Scientist: A tyrosine sits on a strand of the target, the addiction module toxin RelE, in a patch of hydrophobic and acidic side chains. The binder is an antibody Fv, numbered sequentially along each chain rather than by an antibody scheme.

The target is: MRVEYDPDFLKQLKKLDVRIRNRFKKVIIIFSKDPNNSVLNNHKLKDEWVGYRSIDVTNDYRAIYEEVKVGNETFAYFSAFGTHEELYSSIN

The starting design is: VH: QVQLVQSGSELKKPGASVKVSCKASGYTESSYKINWVRQAPGQGLEWMGWIHVEEGVPTYAQGFTGRFVFSLDTSVSTAYLQISSLKAEDTAVYYCARKVYIYDRELGSLVFTTVWGQGTTVTVSS VL: DIQMTQSPSTLSASVGDRVTITCRASQSIKSYFAWYQQKPGKAPKLLIYKASSLVSGVPSRFSGSGSGTEFTLTISSLQPDDFATYYCQQDYRGRYTFGQGTKLEIK

Computed backbone of the complex, before any changes:
Amino acid sequence: MRVEYDPDFLKQLKKLDVRIRNRFKKVIIIFSKDPNNSVLNNHKLKDEWVGYRSIDVTNDYRAIYEEVKVGNETFAYFSAFGTHEELYSSIN
Amino acid sequence: QVQLVQSGSELKKPGASVKVSCKASGYTESSYKINWVRQAPGQGLEWMGWIHVEEGVPTYAQGFTGRFVFSLDTSVSTAYLQISSLKAEDTAVYYCARKVYIYDRELGSLVFTTVWGQGTTVTVSS
Amino acid sequence: DIQMTQSPSTLSASVGDRVTITCRASQSIKSYFAWYQQKPGKAPKLLIYKASSLVSGVPSRFSGSGSGTEFTLTISSLQPDDFATYYCQQDYRGRYTFGQGTKLEIK
């Protein structure tokens, strides 16, 4: 799975504690090899996030992506990173 | 290249219904959102909501949860906006729009733009 | 929903002028922000997404800046083709809001 990042995703990630950033680096290696690895808890999102997927980074932190098809290639485009509460507590 | 082609202009009486179509052509993914945007004469743009093509799930902006229904016919790659119980205030141009991703080889990354239909004028008068 | 307030509502300018249009969000929308151009009888055209990313094919005289609640569109040297109405838009968390528009007129 090819991985691409929204610049704002990378900006958000840089603001976080080095422990969280290092955990994401490990998680993305697992994801790139097998996005269906059970440790990721990879699942579709609903409601305002319909069309997006979530993977677990820590007990509380999630990385949000969508699958984007361009020509013959499928990309995992990561656009949001945050705690469960930060990502899902605001509807608007 | 992705194109959105809308149905022609409509002249309606108050109380009638209208169904505007938005047909997608060119390369289209199975997973994307079709937005509907209204523009009354001389007024600004007003987002009405979107419908997700793969999931078939609509989301409506505040103020558009009643007489406005988004739907799909995926067999002909077409989204629909239906407005019931038409009022004079519904006189407007109605647009459909979507996001399109492009791989930019010079940047080595994904970028995007938006693609809009040409607009459908709905006129409601006695 | 998040309110987007543009200023000015109308702007008169001459070819070659530097013009600035501002947009304020009622709450932080980070950089989930776009600028559109619309000419009479035409659909809107996306100029800038993510507050500052220029869409391919849009002239480099257009630029965007800002984050959080305050955003700016700048045209560095106004051309005849730039006389149009400009709309800001937020796209924070799957719900969109447009500003009321800024009409850019020839002086």
């Amino acid at each position: 799975m090819r991985v691409e990042y929204d610049p704002d995703f990378l900006k958000q990630l840089k603001k976080l504690d080095v422990r969280i950033r290092n955990r994401f680096k490990k998680v993305i290696i697992i994801f790139s090899k097998d996005p269906n690895n059970s440790v990721l808890n990879n699942h579709k999102l609903k409601d305002e996030w319909v069309g997006y997927r979530s993977i677990d980074v820590t007990n509380d932190y999630r990385a949000i992506y969508e699958e984007v098809k361009v020509g013959n290639e499928t990309f995992a485009y990561f656009s949001a990173f945050g705690t469960h509460e930060e990502l899902y507590s605001s509807i608007n | 290249q992705v194109q959105l082609v809308q149905s022609g202009s409509e002249l309606k009486k108050p109380g009638a219904s209208v169904k505007v179509s938005c047909k997608a052509s060119g390369y289209t993914e199975s997973s994307y959102k079709i937005n509907w945007v209204r523009q009354a004469p001389g007024q600004g743009l007003e987002w009405m909501g979107w419908i997700h093509v793969e999931e078939g799930v609509p989301t409506y902006a505040q103020g558009f949860t009643g007489r406005f229904v988004f739907s799909l016919d995926t067999s002909v790659s077409t989204a629909y906006l239906q407005i019931s119980s038409l009022k004079a205030e519904d006189t407007a141009v109605y647009y459909c729009a979507r996001k399109v991703y492009i791989y930019d080889r010079e940047l080595g990354s994904l970028v995007f733009t938006t693609v809009w239909g040409q607009g459908t004028t709905v006129t409601v008068s006695s | 929903d998040i309110q987007m307030t543009q200023s000015p509502s109308t702007l008169s300018a001459s070819v070659g002028d530097r013009v600035t249009i501002t947009c304020r969000a009622s709450q932080s929308i980070k950089s989930y922000f776009a600028w559109y151009q619309q000419k009479p009888g035409k659909a809107p055209k996306l100029l800038i997404y993510k507050a500052s990313s220029l869409v391919s094919g849009v002239p480099s005289r257009f630029s965007g800046s800002g984050s959080g609640t305050e955003f700016t569109l700048t045209i560095s040297s106004l051309q005849p083709d730039d006389f149009a109405t400009y709309y800001c838009q937020q796209d924070y968390r799957g719900r969109y809001t447009f500003g009321q528009g800024t009409k850019l007129e020839i002086k």

Colleague: Every structure and binding outcome here is a model's prediction, and none is measured. That tyrosine is target Tyr77, which lies under the third heavy-chain binding loop, CDR-H3, along with target Val68 and Phe75. CDR-H2 covers target Val50, while the light chain reaches target Asp6 and Glu86.

Scientist: Would a variant with arginine in place of heavy-chain Tyr101 bind less well than this baseline?

Colleague: Yes, less well, the model predicts. This CDR-H3 tyrosine hydrogen-bonds to target Glu66 and rests against it, Val68 and Tyr77. Arginine forms a salt bridge with Glu66 but gives up the packing, and neighbouring contacts rearrange. A charge pair apparently cannot replace the ring's fit.

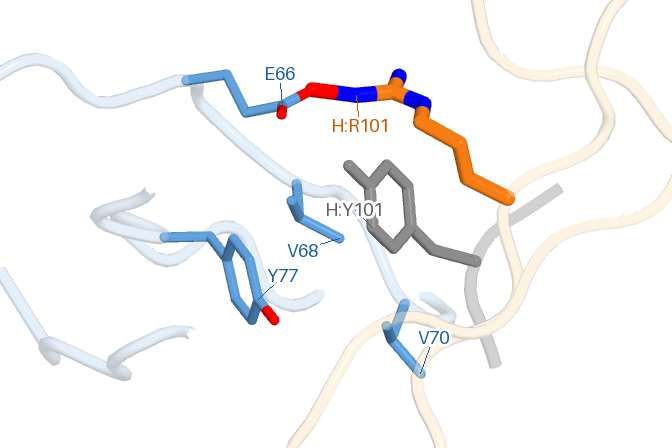
Arginine (orange) in place of heavy-chain Tyr101 (gray), with target Glu66, Val68, Val70 and Tyr77 in blue. Only one of the repeated predictions is pictured each time, with dashes for its possible hydrogen bonds; the text follows the consensus of the predictions, so the two can differ.

Scientist: How does threonine in place of heavy-chain Glu54 affect affinity?

Colleague: Predicted affinity decreases. Neither residue holds a steady contact with the target from this CDR-H2 position. Elsewhere, heavy-chain Tyr101 and Leu110 lose some packing, while light-chain Tyr32 gains contacts. The cost may be indirect, but its cause is unclear.

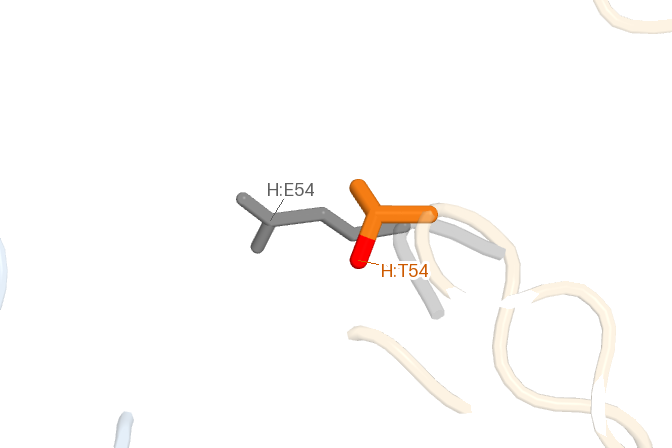
Threonine in place of heavy-chain Glu54, with the old binder laid onto the new pose and no target residue near enough to draw.

Scientist: Characterise the effect of phenylalanine in place of heavy-chain Tyr27.

Colleague: Neutral: modelled binding is unaltered. The CDR-H1 tyrosine leans on target Lys69, whereas phenylalanine, lacking the hydroxyl, makes no lasting contact. That interaction seems dispensable.

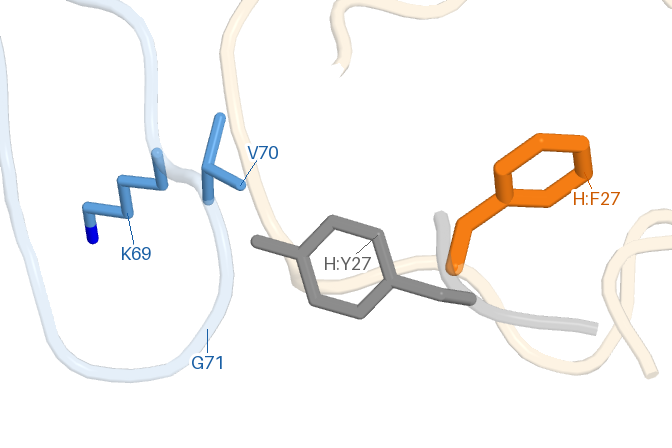
Phenylalanine in place of heavy-chain Tyr27, with target Lys69, Val70 and Gly71.

Scientist: Does phenylalanine in place of heavy-chain Tyr103 leave affinity intact?

Colleague: Yes, computed affinity is intact. This CDR-H3 residue loses its hydrogen bond to target Arg2, but its ring stays against target Phe75. That suggests the ring matters more than the hydroxyl.

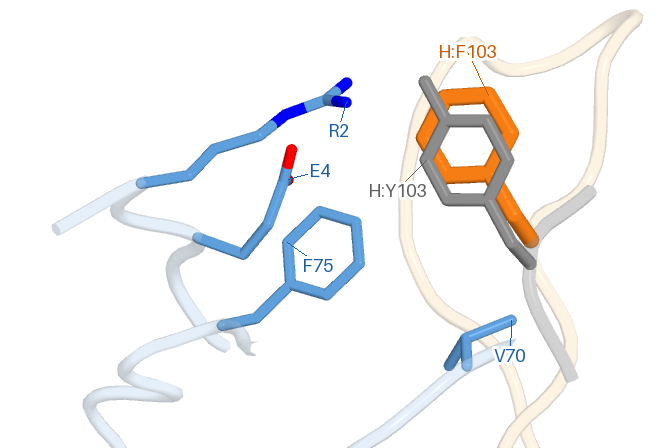
Phenylalanine in place of heavy-chain Tyr103, with target Arg2, Glu4, Val70 and Phe75.

Scientist: Is methionine in place of heavy-chain Leu110 a gain or a loss, in your view?

Colleague: Seemingly a loss, going by the prediction. The CDR-H3 leucine nestles among target Glu4, Val68, Phe75 and Tyr77. Methionine keeps Glu4 and Phe75 and hydrogen-bonds to Glu4 through its own backbone, but leaves Val68 and Tyr77. The binder shifts, picking up other contacts while heavy-chain Tyr103 loses its hold. Branched leucine probably fills this spot better than a flexible, unbranched chain.

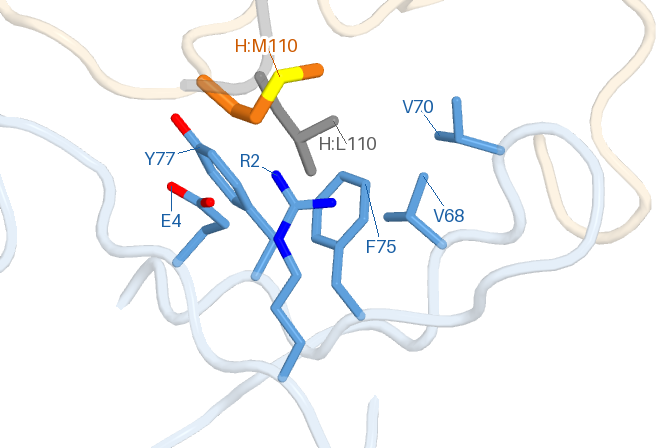
Methionine in place of heavy-chain Leu110, with target residues including Glu4, Val68, Phe75 and Tyr77.

Scientist: Proline in place of heavy-chain Tyr103: good idea or bad?

Colleague: Bad idea; predicted binding drops. Proline touches target Val70 instead of Arg2 and Phe75. Since phenylalanine manages without the Arg2 bond, the likely cost is the missing aromatic packing, or proline's constraint on the loop backbone.

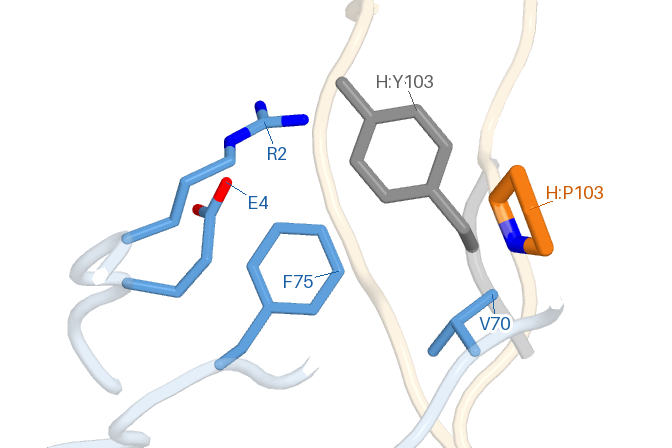
Proline in place of heavy-chain Tyr103, with target Arg2, Glu4, Val70 and Phe75.

Scientist: Would aspartate in place of heavy-chain Gly108 weaken binding?

Colleague: No, it is expected to bind about as well. The CDR-H3 glycine only grazes target Glu4, and aspartate adds a salt bridge to target Arg2. Pairing charges means stripping water from them, which may cancel the benefit.

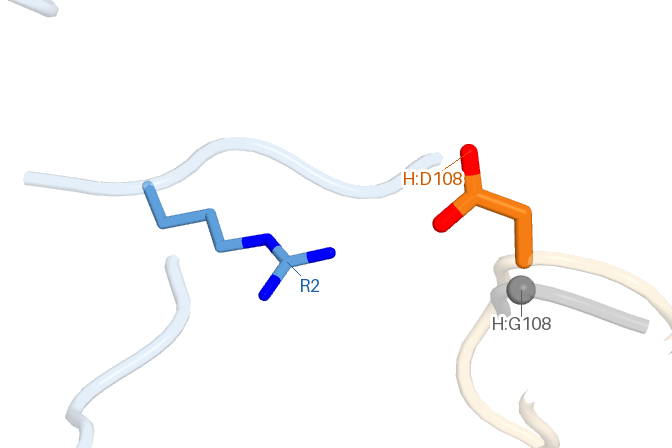
Aspartate in place of heavy-chain Gly108, with target Arg2.

Scientist: Evaluate tryptophan in place of heavy-chain Leu110.

Colleague: Computed affinity decreases. Tryptophan retains target Glu4, Phe75 and Tyr77 and reaches Val70 and Glu73, but loses Val68. As in the methionine trial, heavy-chain Tyr103 lets go of target Arg2 and Phe75, and heavy-chain Lys99 gains a salt bridge to target Glu66. Both swaps suggest that leucine suits this spot by reaching Val68 without disturbing its neighbour.

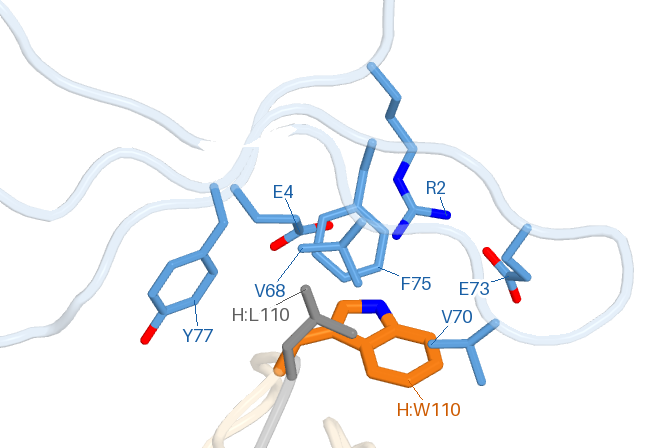
Tryptophan in place of heavy-chain Leu110, with target residues including Val68, Val70, Glu73, Phe75 and Tyr77.

Scientist: How would you characterise valine in place of heavy-chain Gly108?

Colleague: Neutral, with predicted binding unaltered. Like glycine, valine merely brushes target Glu4. A new hydrogen bond from heavy-chain Lys33 to the backbone of target Val50 brings no evident benefit. The starting design remains the baseline.

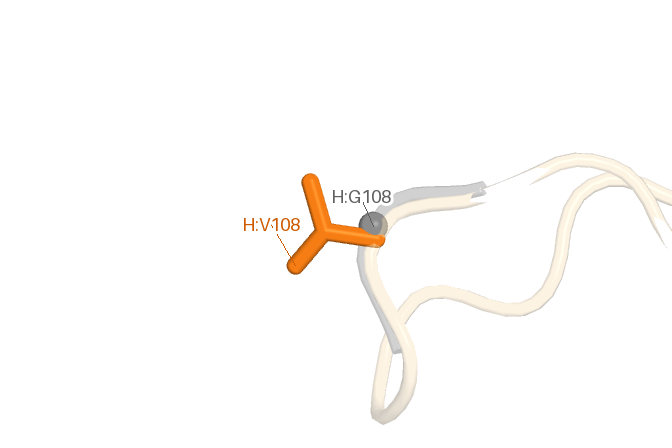
Valine in place of heavy-chain Gly108, with no target residue close enough to show.

Scientist: Is affinity intact with tryptophan in place of heavy-chain Phe112?

Colleague: Predicted affinity actually increases, and this becomes the baseline. Neither ring steadily contacts the target from this CDR-H3 position. However, heavy-chain Tyr103 now presses against target Arg2, and light-chain Tyr32 hydrogen-bonds to the backbone of target Ser79. The larger ring may brace the surrounding loops. The Ser79 bond also appears in the threonine trial, so it is no guarantee of improvement.

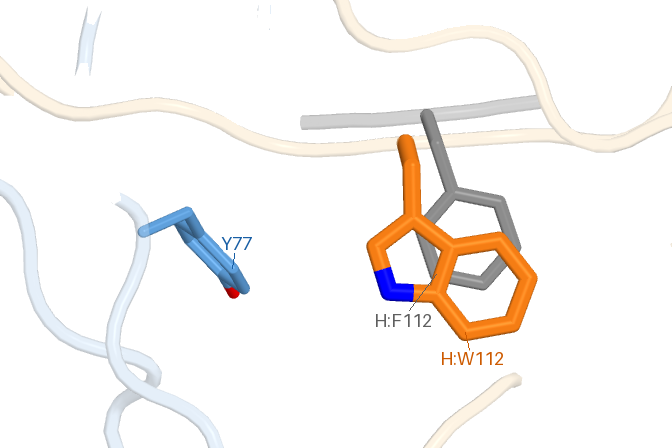
Tryptophan in place of heavy-chain Phe112, with target Tyr77.

Scientist: Do you see asparagine in place of light-chain Arg93 as a gain or a loss?

Colleague: A loss, as modelled. In the current baseline, this CDR-L3 arginine forms a salt bridge with target Glu48, hydrogen-bonds to the backbone of Leu87 and Ser89, and lies along Glu48, Tyr88 and Ile91. Asparagine only skims target Glu48, Ser90 and Ile91. It presumably lacks the reach and charge to join the acidic loop to the target's tail.

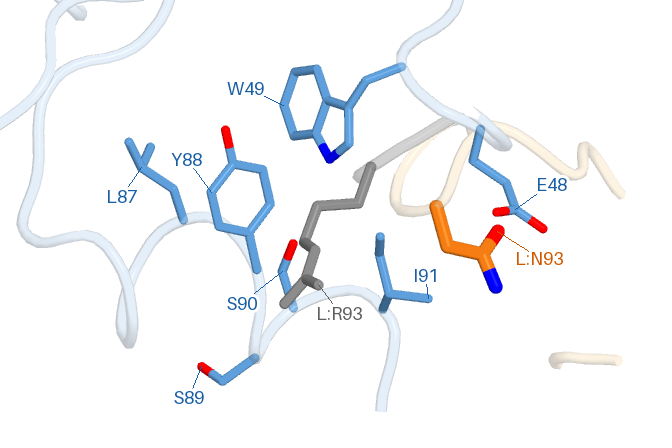
Asparagine in place of light-chain Arg93, with target Glu48, Trp49 and Leu87 through Ile91.

Scientist: Asparagine in place of heavy-chain Ser31: good or bad for binding?

Colleague: Good; computed affinity rises, and the swap joins the baseline. The CDR-H1 serine hardly reaches target Gly51. Asparagine settles against it and hydrogen-bonds to the backbones of target Gly51 and Glu67. Its longer side chain ends in an amide that can both donate and accept, which plausibly lets it span loop and strand. The gain comes despite light-chain Tyr32 losing its bond to target Ser79.

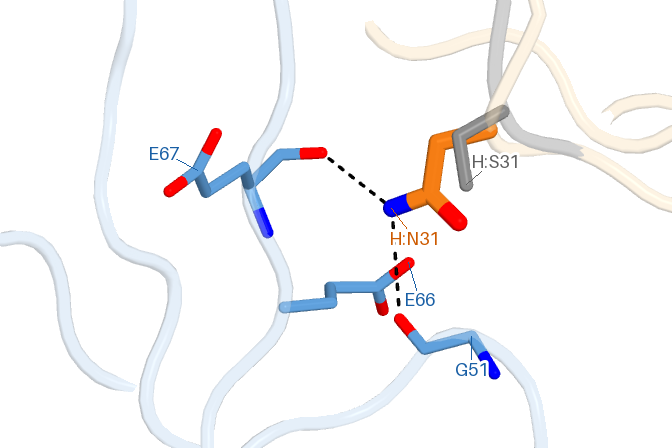
Asparagine in place of heavy-chain Ser31, with target Gly51, Glu66 and Glu67.

Scientist: Would the design bind less well with asparagine in place of light-chain Ser31?

Colleague: No, about as well in the prediction, so the baseline stands. In CDR-L1, serine's glancing contact with target Asp8 becomes a hydrogen bond. Meanwhile, light-chain Arg93 loses its salt bridge to target Glu48 and its bond to Ser89. The changes may offset each other.

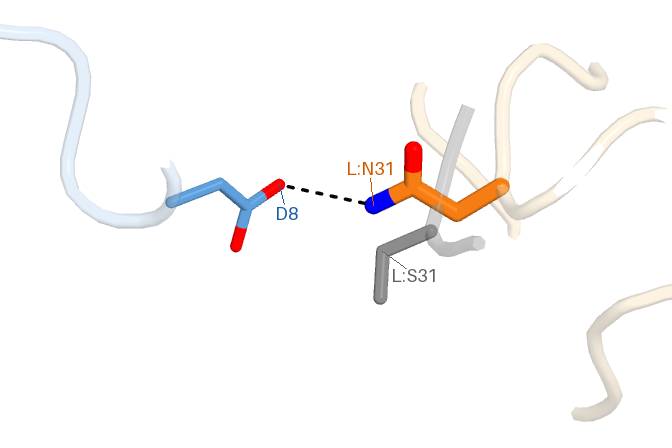
Asparagine in place of light-chain Ser31, with target Asp8.

Scientist: Evaluate the effect of serine in place of heavy-chain Ile102.

Colleague: Modelled affinity increases, and the swap is carried forward. The CDR-H3 isoleucine has no stable target contact, and serine scarcely meets target Val70. Light-chain Lys50 even loses its packing and salt bridge with target Asp8, so the contacts do not explain the gain. Perhaps a small polar residue eases the loop between heavy-chain Tyr101 and Tyr103.

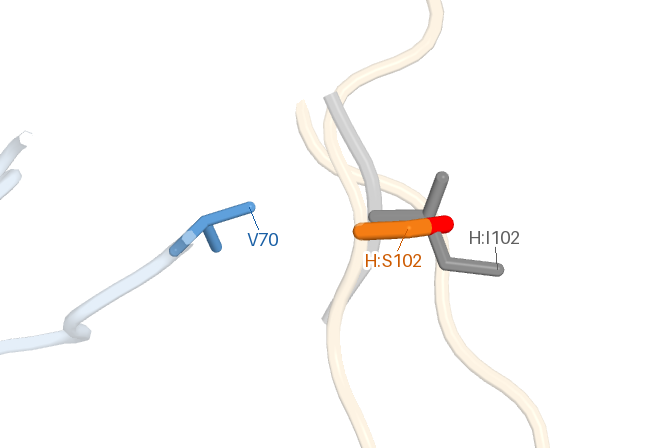
Serine in place of heavy-chain Ile102, with target Val70.

Scientist: Characterise aspartate in place of heavy-chain Glu29.

Colleague: Neutral: expected binding is unchanged, and the baseline keeps glutamate. This CDR-H1 residue rests on target Lys69 and hydrogen-bonds to its backbone. The shorter aspartate preserves the charge and packing but loses the bond, which apparently contributes little.

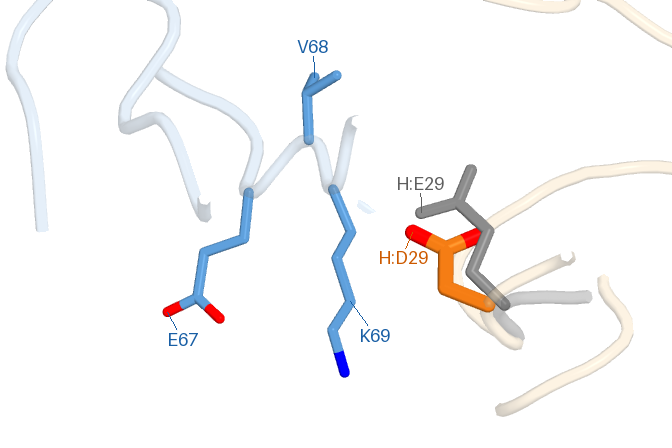
Aspartate in place of heavy-chain Glu29, with target Glu67, Val68 and Lys69.

Scientist: Which design comes out best overall?

Colleague: The one with three heavy-chain swaps: tryptophan in place of Phe112, asparagine in place of Ser31 and serine in place of Ile102. It is predicted to bind far better than the start, and its interface is modelled with confidence.

Its sequence is: VH: QVQLVQSGSELKKPGASVKVSCKASGYTESNYKINWVRQAPGQGLEWMGWIHVEEGVPTYAQGFTGRFVFSLDTSVSTAYLQISSLKAEDTAVYYCARKVYSYDRELGSLVWTTVWGQGTTVTVSS VL: DIQMTQSPSTLSASVGDRVTITCRASQSIKSYFAWYQQKPGKAPKLLIYKASSLVSGVPSRFSGSGSGTEFTLTISSLQPDDFATYYCQQDYRGRYTFGQGTKLEIK

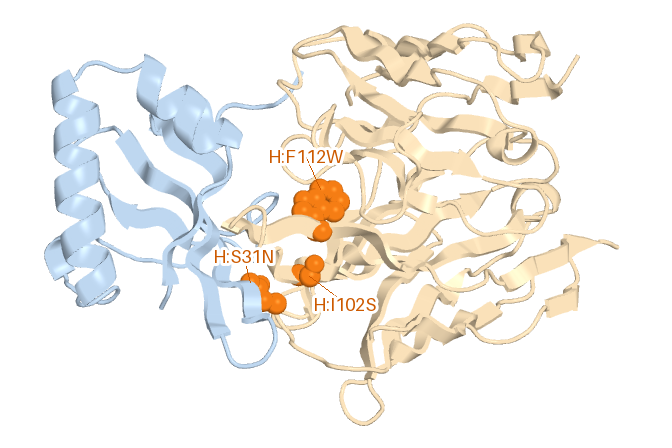
The final complex, with the target pale blue, the binder pale orange and the side chains that differ from the start as orange spheres.

Scientist: What does this target want from a binder?

Colleague: The predictions favor a closely fitted hydrophobic cluster over target Val68, Phe75 and Tyr77. On the heavy chain, that means tyrosine at 101, also bonding to target Glu66, an aromatic ring at 103 and leucine at 110. Around it, they favor an amide at heavy-chain 31 to reach the target's backbone, and a long, positive arginine at light-chain 93 between target Glu48 and the tail. Heavy-chain Trp112 and Ser102 seem to help indirectly.

Heavy-chain Trp50, His52 and Glu55 surround target Val50, with Glu55 also pairing with target Lys44, and light-chain Lys50 pairs with target Asp6, though no trial tests these positions. Heavy-chain 27, 29 and 108 and light-chain 31 tolerate the swaps tried.

The predictions argue against trading the heavy-chain rings at 101 and 103 for charge or proline, enlarging or straightening heavy-chain Leu110, or shortening light-chain Arg93. Nor is a residue free to change just because it lacks target contacts, as heavy-chain Glu54 suggests. They favor adding polar contacts where the central packing stays in place.